Interviewer: What is the target?

Designer: A discoidin domain-containing protein from Methylobacterium, possibly just one domain of it.

Interviewer: We start with a 94-residue minibinder.

Target sequence: MRDWTHNFGAVNAIAPAVLTDDPAAITIDRSGYDAVTFVLMLGVGGITFTNTNRIDFIVEHSDDGATWEAVDPTNLLGATPDASGIVLSQRTAHPAATVHRFGYVDGTVGDRRYVRLRADFNGTHGTGTPIAALAVLGNARTMPMAA

Starting binder: DEDEEERAESLFEMFLAALRDLAEDEDDDDHMIARVIMRAFLERMMEAFPENGDGLREFLRAARELAEDFDDEDREELEEFIEEFEEELRERHS

Computed backbone of the complex, before any changes:
């Protein structure tokens, strides 16, 4: 099983924090990996979300790490982004923490080298919302088989 | 200071809910992912909240109780990892 930990890396997609506004976007370089699995954790916030006071979570991709476009539904597994790349829009009451998993898959039409998960805060957010997201970089060809 | 403790507690509660969800999932890979995530999250929390030793210790106690929901092999690995963090906390706050 040691080989499996060599083939997986975990990096921040969103650094753990209690947030009232957009965190810095973290660029994830997919080169050398078959997939990036996002694990998005969203805690109980300091407000009750509404259509105005909301958080949109957006997956974007890029060829150069500088010019970003929304991902297409064909690039993702486990979530369906809209035209703006939104995979989750938190705009209603959130009384308990939730976890969300979705992956950016290598070899899909229009896939790009760089990917990121952004949190786009709209409105006012009071004392803030606990958020973390990890990107697990994996290689599907090296997934565990019985030794 | 007190605000830092509240923020840390909120993040730990969020993360415990995530671990619980992964522990209950029937997917083959979720337990390996849970171990990777636990290590990464705790490392980030120690960097973000270096002075919150009591909150980290309470979180690790809760994580140990949750580890009982994992298979024996995964539980042993999680417990060894928790011991590493407890030792690191002891050294930082000694």
């Amino acid at each position: 099983m040691r080989d499996w930990t060599h083939n997986f890396g975990a990096v921040n997609a969103i650094a753990p924090a209690v947030l009232t506004d957009d965190p810095a976007a973290i660029t994830i370089d997919r080169s050398g990996y078959d997939a990036v699995t996002f694990v998005l954790m969203l805690g109980v916030g300091g407000i009750t979300f509404t259509n105005t006071n909301r958080i949109d979570f957006i997956v974007e991709h890029s060829d150069d790490g500088a010019t970003w476009e929304a991902v297409d539904p064909t690039n993702l597994l486990g979530a369906t982004p809209d035209a703006s790349g939104i995979v989750l829009s938190q705009r209603t009451a959130h009384p308990a923490a939730t976890v969300h998993r979705f992956g950016y898959v290598d070899g899909t039409v229009g896939d790009r080298r760089y990917v990121r998960l952004r949190a786009d805060f709209n409105g006012t957010h009071g004392t803030g919302t606990p958020i973390a997201a990890l990107a697990v970089l994996g290689n599907a060809r090296t997934m565990p088989m019985a030794a | 200071d007190e605000d830092e403790e509240e923020r840390a507690e909120s993040l730990f509660e969020m993360f415990l809910a995530a671990l619980r969800d992964l522990a209950e999932d029937e997917d083959d890979d979720d337990h390996m992912i849970a171990r990777v995530i636990m290590r990464a999250f705790l490392e980030r929390m120690m960097e973000a909240f270096p002075e919150n030793g009591d909150g980290l210790r309470e979180f690790l106690r809760a994580a140990r109780e949750l580890a009982e929901d994992f298979d024996d092999e995964d539980r042993e690995e999680l417990e060894e990892f928790i011991e590493e963090f407890e030792e690191e906390l002891r050294e930082r706050h000694s």

Where does it sit?

Designer: Its first two helices cover a largely nonpolar patch of target strands and loops, including P16, V39, M41, P130 and L134, with R101 nearby. All structures and binding outcomes here are computed, not measured.

Interviewer: Does L to F at position 11 of the binder do anything?

Designer: Yes, it greatly weakens predicted binding. L11, in helix 1, nestles against target P16, A17 and P130. With phenylalanine, no reliable complex emerges, perhaps because the ring cannot fit.

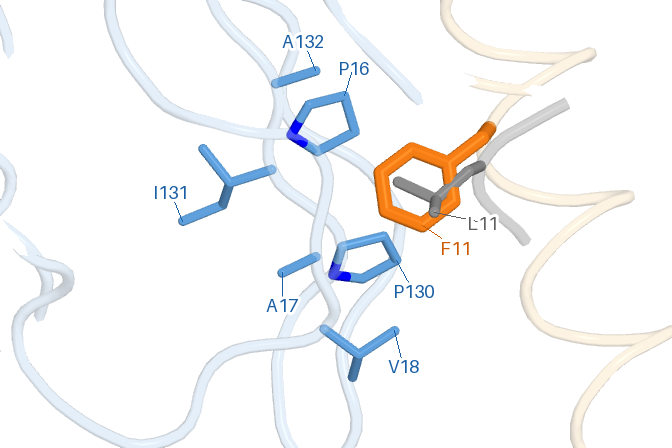
L to F at position 11 near target P16, A17 and P130, with the old side chain gray, the new orange and target residues blue. Only one of the repeated predictions is pictured each time, with dashes for its possible hydrogen bonds; the description keeps to bonds found in a majority of the models.

Interviewer: How does D to E at position 27 compare with the baseline, our best design so far?

Designer: It probably matches it. Neither acid at this loop position keeps a hold on the target.

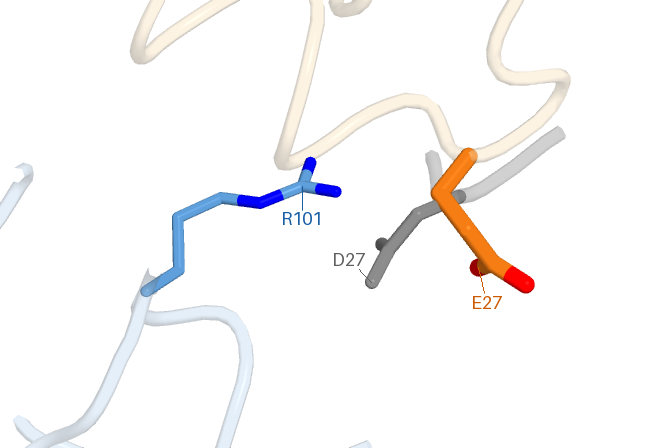
D to E at position 27, with target R101.

Interviewer: True or false: D to I at position 21, M to L at 32 and I to W at 37 together strengthen binding.

Designer: False; predicted binding is essentially unchanged. Position 21 still meets target V99, and 32 trades target F8 for W4. Tryptophan adds target L40 and M41 to isoleucine's V39 and L134. However, binder A18, L22 and A40 lose contacts, so gains and losses may cancel.

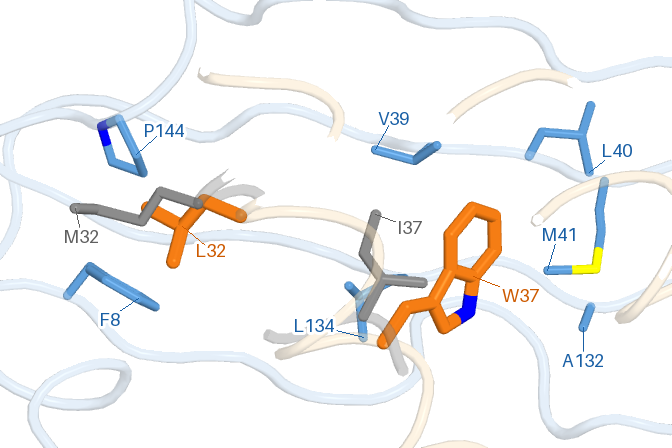
I to W at position 37 and M to L at 32, with target F8, V39, M41 and L134.

Interviewer: What should M to K at position 14 do?

Designer: It is expected to diminish binding sharply. M14, in helix 1, lies among target M41, L42, G43, P130, I131 and A132. Lysine leaves the placement uncertain, plausibly because burying a charge there is costly.

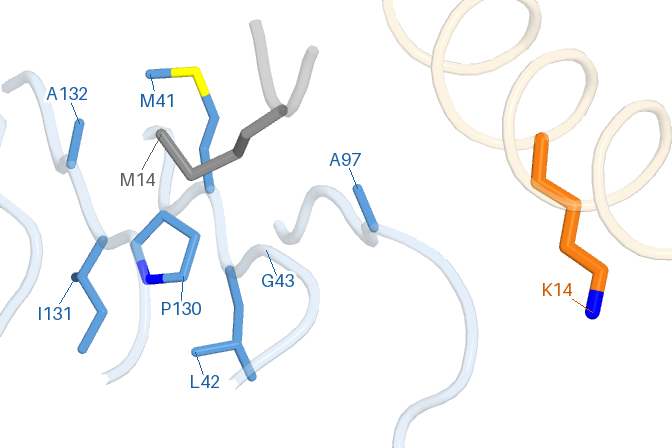
M to K at position 14, overlaid on the earlier pose, with target M41, P130 and A132.

Interviewer: Does I to F at position 37 push affinity up or down?

Designer: Down, by prediction. This helix 2 residue keeps target V39 and L134 and adds M41. The contacts don't explain the loss, and size alone seems insufficient, since tryptophan is tolerated alongside other edits.

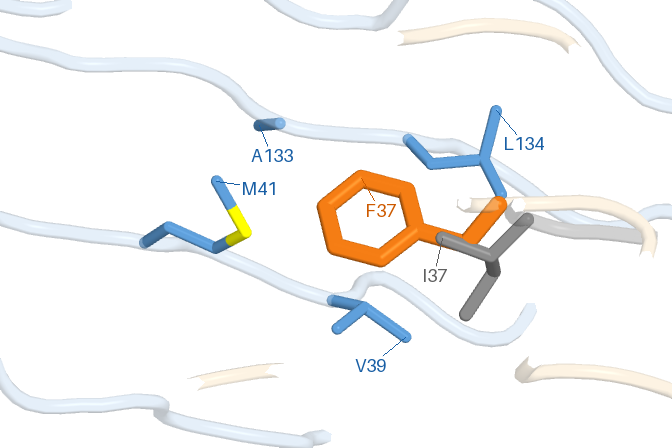
I to F at position 37, with target V39, M41 and L134.

Interviewer: Do R to A at position 7, D to G at 29 and M to E at 32 change anything?

Designer: Yes, they weaken modelled binding. Position 7 keeps target V18, 29 loses a faint touch on target M143, and 32 leaves target F8 and only grazes T5. Losing that nonpolar contact may matter, but this design cannot separate the edits.

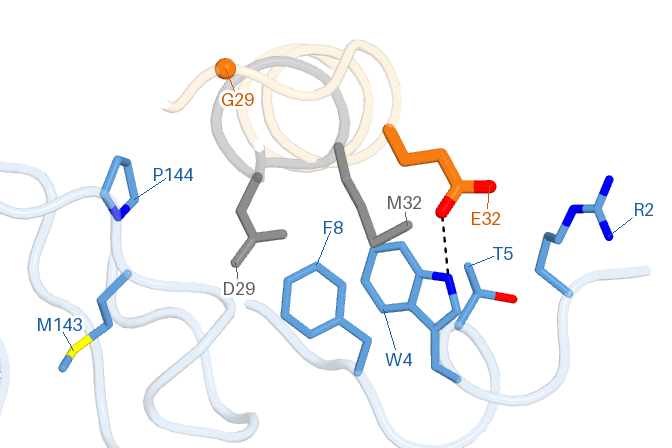
M to E at position 32 and D to G at 29, with target T5, F8 and M143.

Interviewer: Evaluate S to A at position 10, A to Q at 18 and I to L at 33.

Designer: This design probably underperforms the baseline by far. Position 10 loosens from target P130, and leucine reaches target R101. Glutamine hydrogen-bonds to the backbone of target A97, but binder M14, D21 and L22 lose contacts. Crowding at 18 is one possible cause.

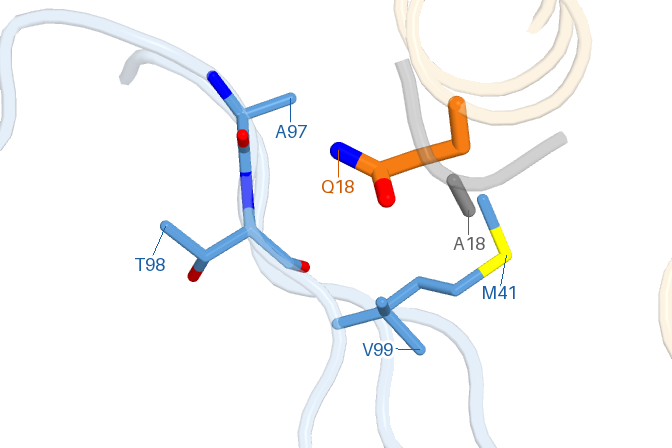
A to Q at position 18, with target M41, A97 and V99.

Interviewer: True or false: D to N at position 25 strengthens binding.

Designer: False; the prediction hardly moves. The loop's salt bridge to target R101 fades to a glancing contact. It seems dispensable, perhaps because binder D30 also pairs with that arginine.

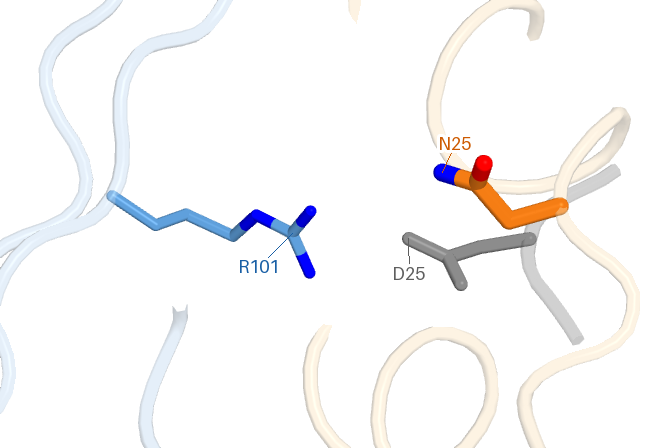
D to N at position 25, with target R101.

Interviewer: What do you expect from A to R at position 18?

Designer: Greatly diminished predicted binding, with no dependable docking. Alanine sits against target M41 and V99. Taken with the glutamine design, this suggests little room for long, polar side chains.

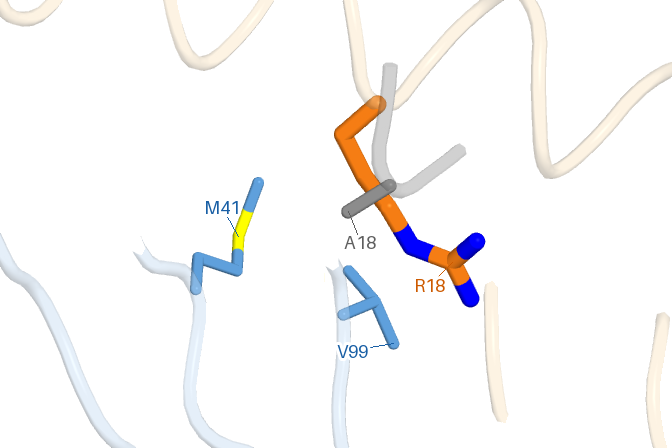
A to R at position 18, with target M41 and V99.

Interviewer: Up or down for L to R at position 11?

Designer: Far down, in the prediction. Leucine's fit against target P16, A17 and P130 gives way to an uncertain placement. With phenylalanine also failing, this spot appears to need a modestly sized nonpolar residue.

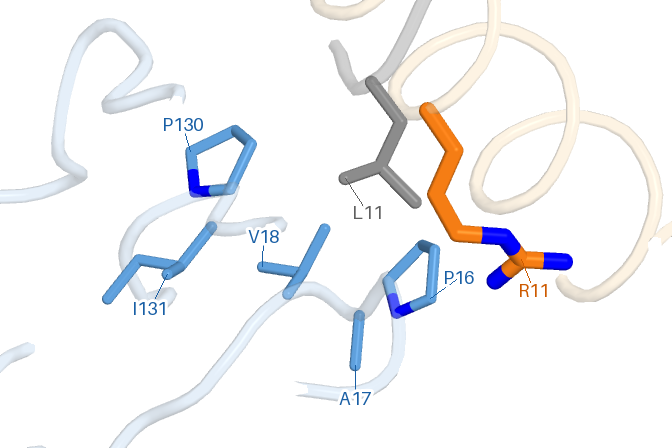
L to R at position 11, with target P16, A17 and P130.

Interviewer: Do F to L at position 15, L to F at 22 and E to K at 73 affect binding?

Designer: Not really; they compute as neutral. Position 15 keeps target M41, 22 moves from target R101 to V99, and 73 loses a marginal touch on target M1. Neighboring helix 1 contacts thin without evident cost.

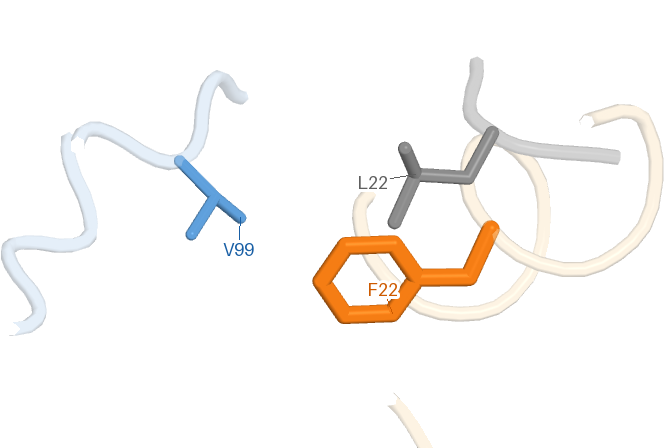
L to F at position 22, with the old binder overlaid on the new pose and target V99 shown.

Interviewer: How does L to F at position 22 fare alone?

Designer: It probably matches the baseline. The ring keeps target R101 and adds V39 and V99, while binder D21 loses V99, possibly an even trade.

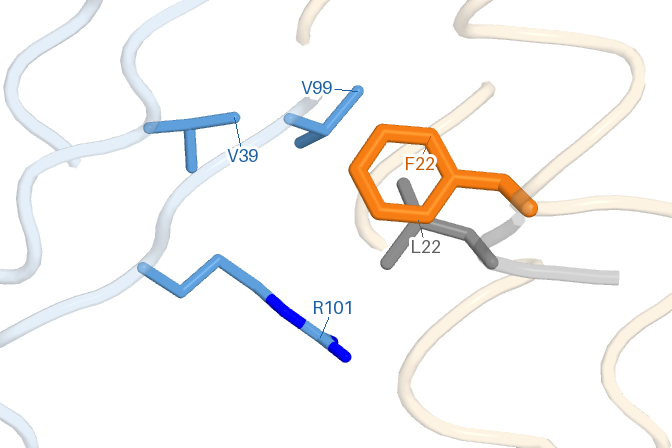
L to F at position 22, with target V39, V99 and R101.

Interviewer: True or false: A to I at position 17, D to Y at 25 and R to L at 44 strengthen binding.

Designer: False; predicted binding gets weaker. Isoleucine settles against target A97, tyrosine replaces the salt bridge to target R101 with a hydrogen bond, and 44 keeps target N12 and P16. These contacts single out no culprit. The starting design remains the baseline.

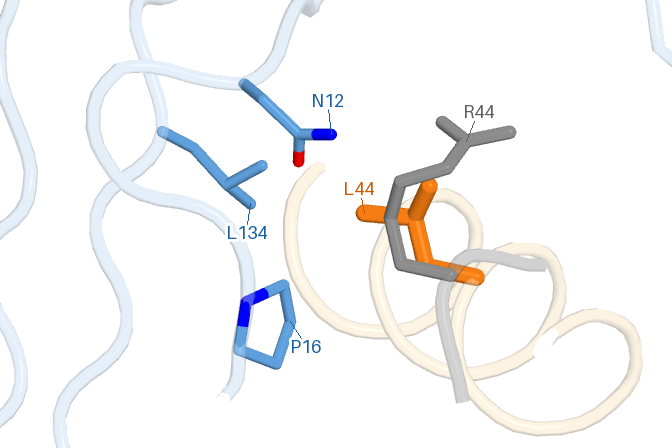
R to L at position 44, with target N12, P16 and L134.

Interviewer: What is the likely effect of A to K at position 48?

Designer: It is expected to enhance binding, and it enters the baseline. Alanine has no lasting contact, whereas lysine reaches from helix 2 to hydrogen-bond with the backbone of target P16. Binder A40 and F41 also gain target A10 and A132, respectively, suggesting a better-seated helix.

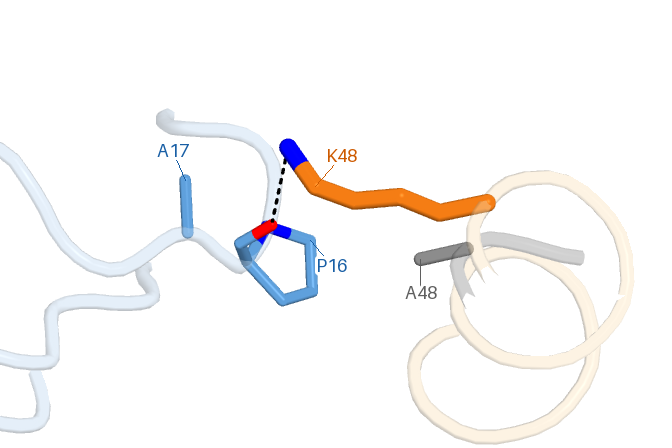
A to K at position 48, with target P16 and A17.

Interviewer: Which way does M to E at position 32 push affinity on its own?

Designer: Down, as modelled, so M32 stays. Glutamate loses target F8, and the new contacts of binder A40 and F41 vanish. An acid presumably suits this aromatic neighborhood poorly, consistent with the earlier glutamate and leucine designs.

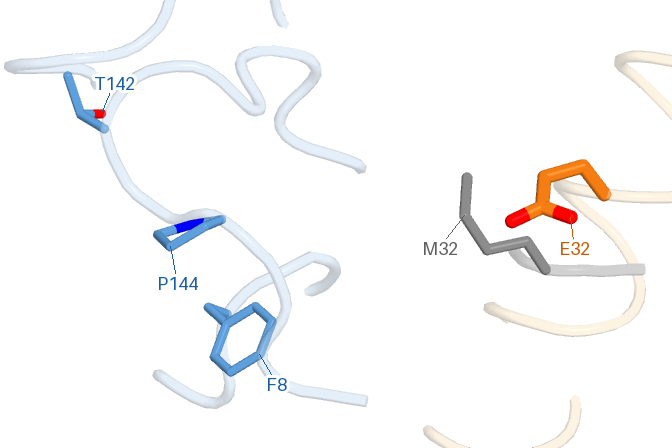
M to E at position 32, with target F8, T142 and P144.

Interviewer: Does L to I at position 22 do anything?

Designer: Yes, it weakens predicted binding, so L22 stays. Isoleucine only skims target R101, and those same A40 and F41 contacts disappear. Since phenylalanine is tolerated, branching close to the backbone may be the problem.

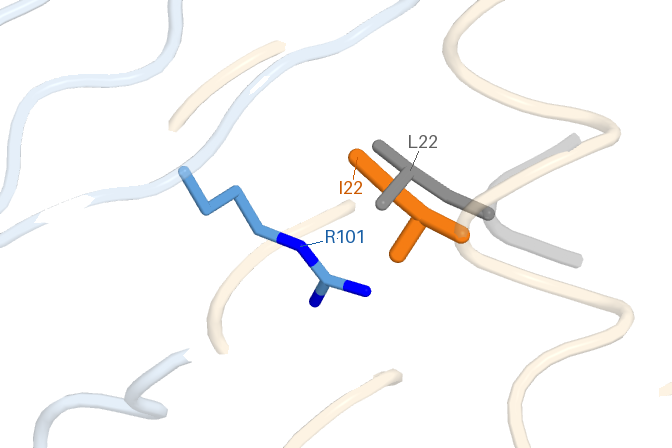
L to I at position 22, with target R101.

Interviewer: Evaluate F to I at position 81.

Designer: It probably outperforms the baseline, and is carried forward. Neither residue, in helix 4, holds a target contact, so the interface offers no explanation. The binder's own packing might change.

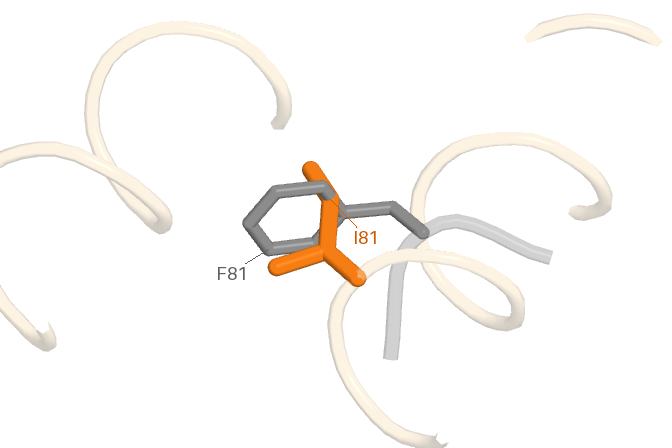
F to I at position 81, with the old binder overlaid on the new pose and no target residue close enough to draw.

Interviewer: True or false: R to H at position 7, E to D at 13 and R to S at 44 strengthen binding.

Designer: True, predicted binding improves, and all three are kept. Histidine retains target V18, and 13 stays off the interface. Serine keeps target P16 and donates or accepts a hydrogen bond with target N12. That may help, but no edit is isolated.

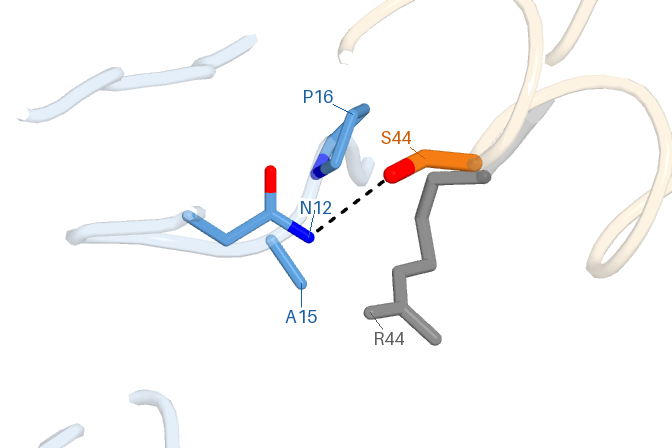
R to S at position 44, with target N12, A15 and P16.

Interviewer: Which design is best overall?

Designer: That one, carrying H7, D13, S44, K48 and I81. It is predicted to bind far better than the start, with a confidently modelled interface.

Final binder: DEDEEEHAESLFDMFLAALRDLAEDEDDDDHMIARVIMRAFLESMMEKFPENGDGLREFLRAARELAEDFDDEDREELEEIIEEFEEELRERHS

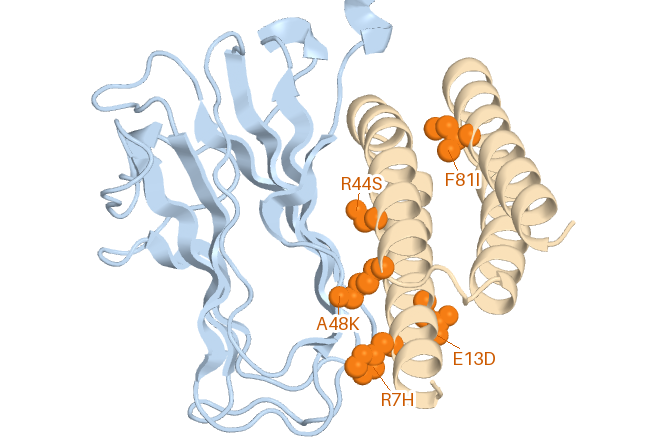
The final complex, with the target pale blue, the binder pale orange and side chains that differ from the start as orange spheres.

Interviewer: What does this target want from a binder?

Designer: The predictions favor a closely fitted nonpolar face on helix 1: leucine at 11 against target P16 and P130, methionine at 14 between target M41 and P130, and a small residue at 18 against target V99. Position 22 accepts leucine or phenylalanine beside target R101, where binder D30 supplies a salt bridge.

On helix 2, they favor a nonpolar residue at 32, isoleucine at 37 over target V39 and L134, and lysine at 48 by target P16. Serine at 44 near target N12 is promising in combination, and isoleucine at 81 seems to help indirectly.

They disfavor positive charges at 11, 14 and 18, phenylalanine at 11 or 37, isoleucine at 22 and glutamate at 32. Added contacts alone do not ensure better predicted binding.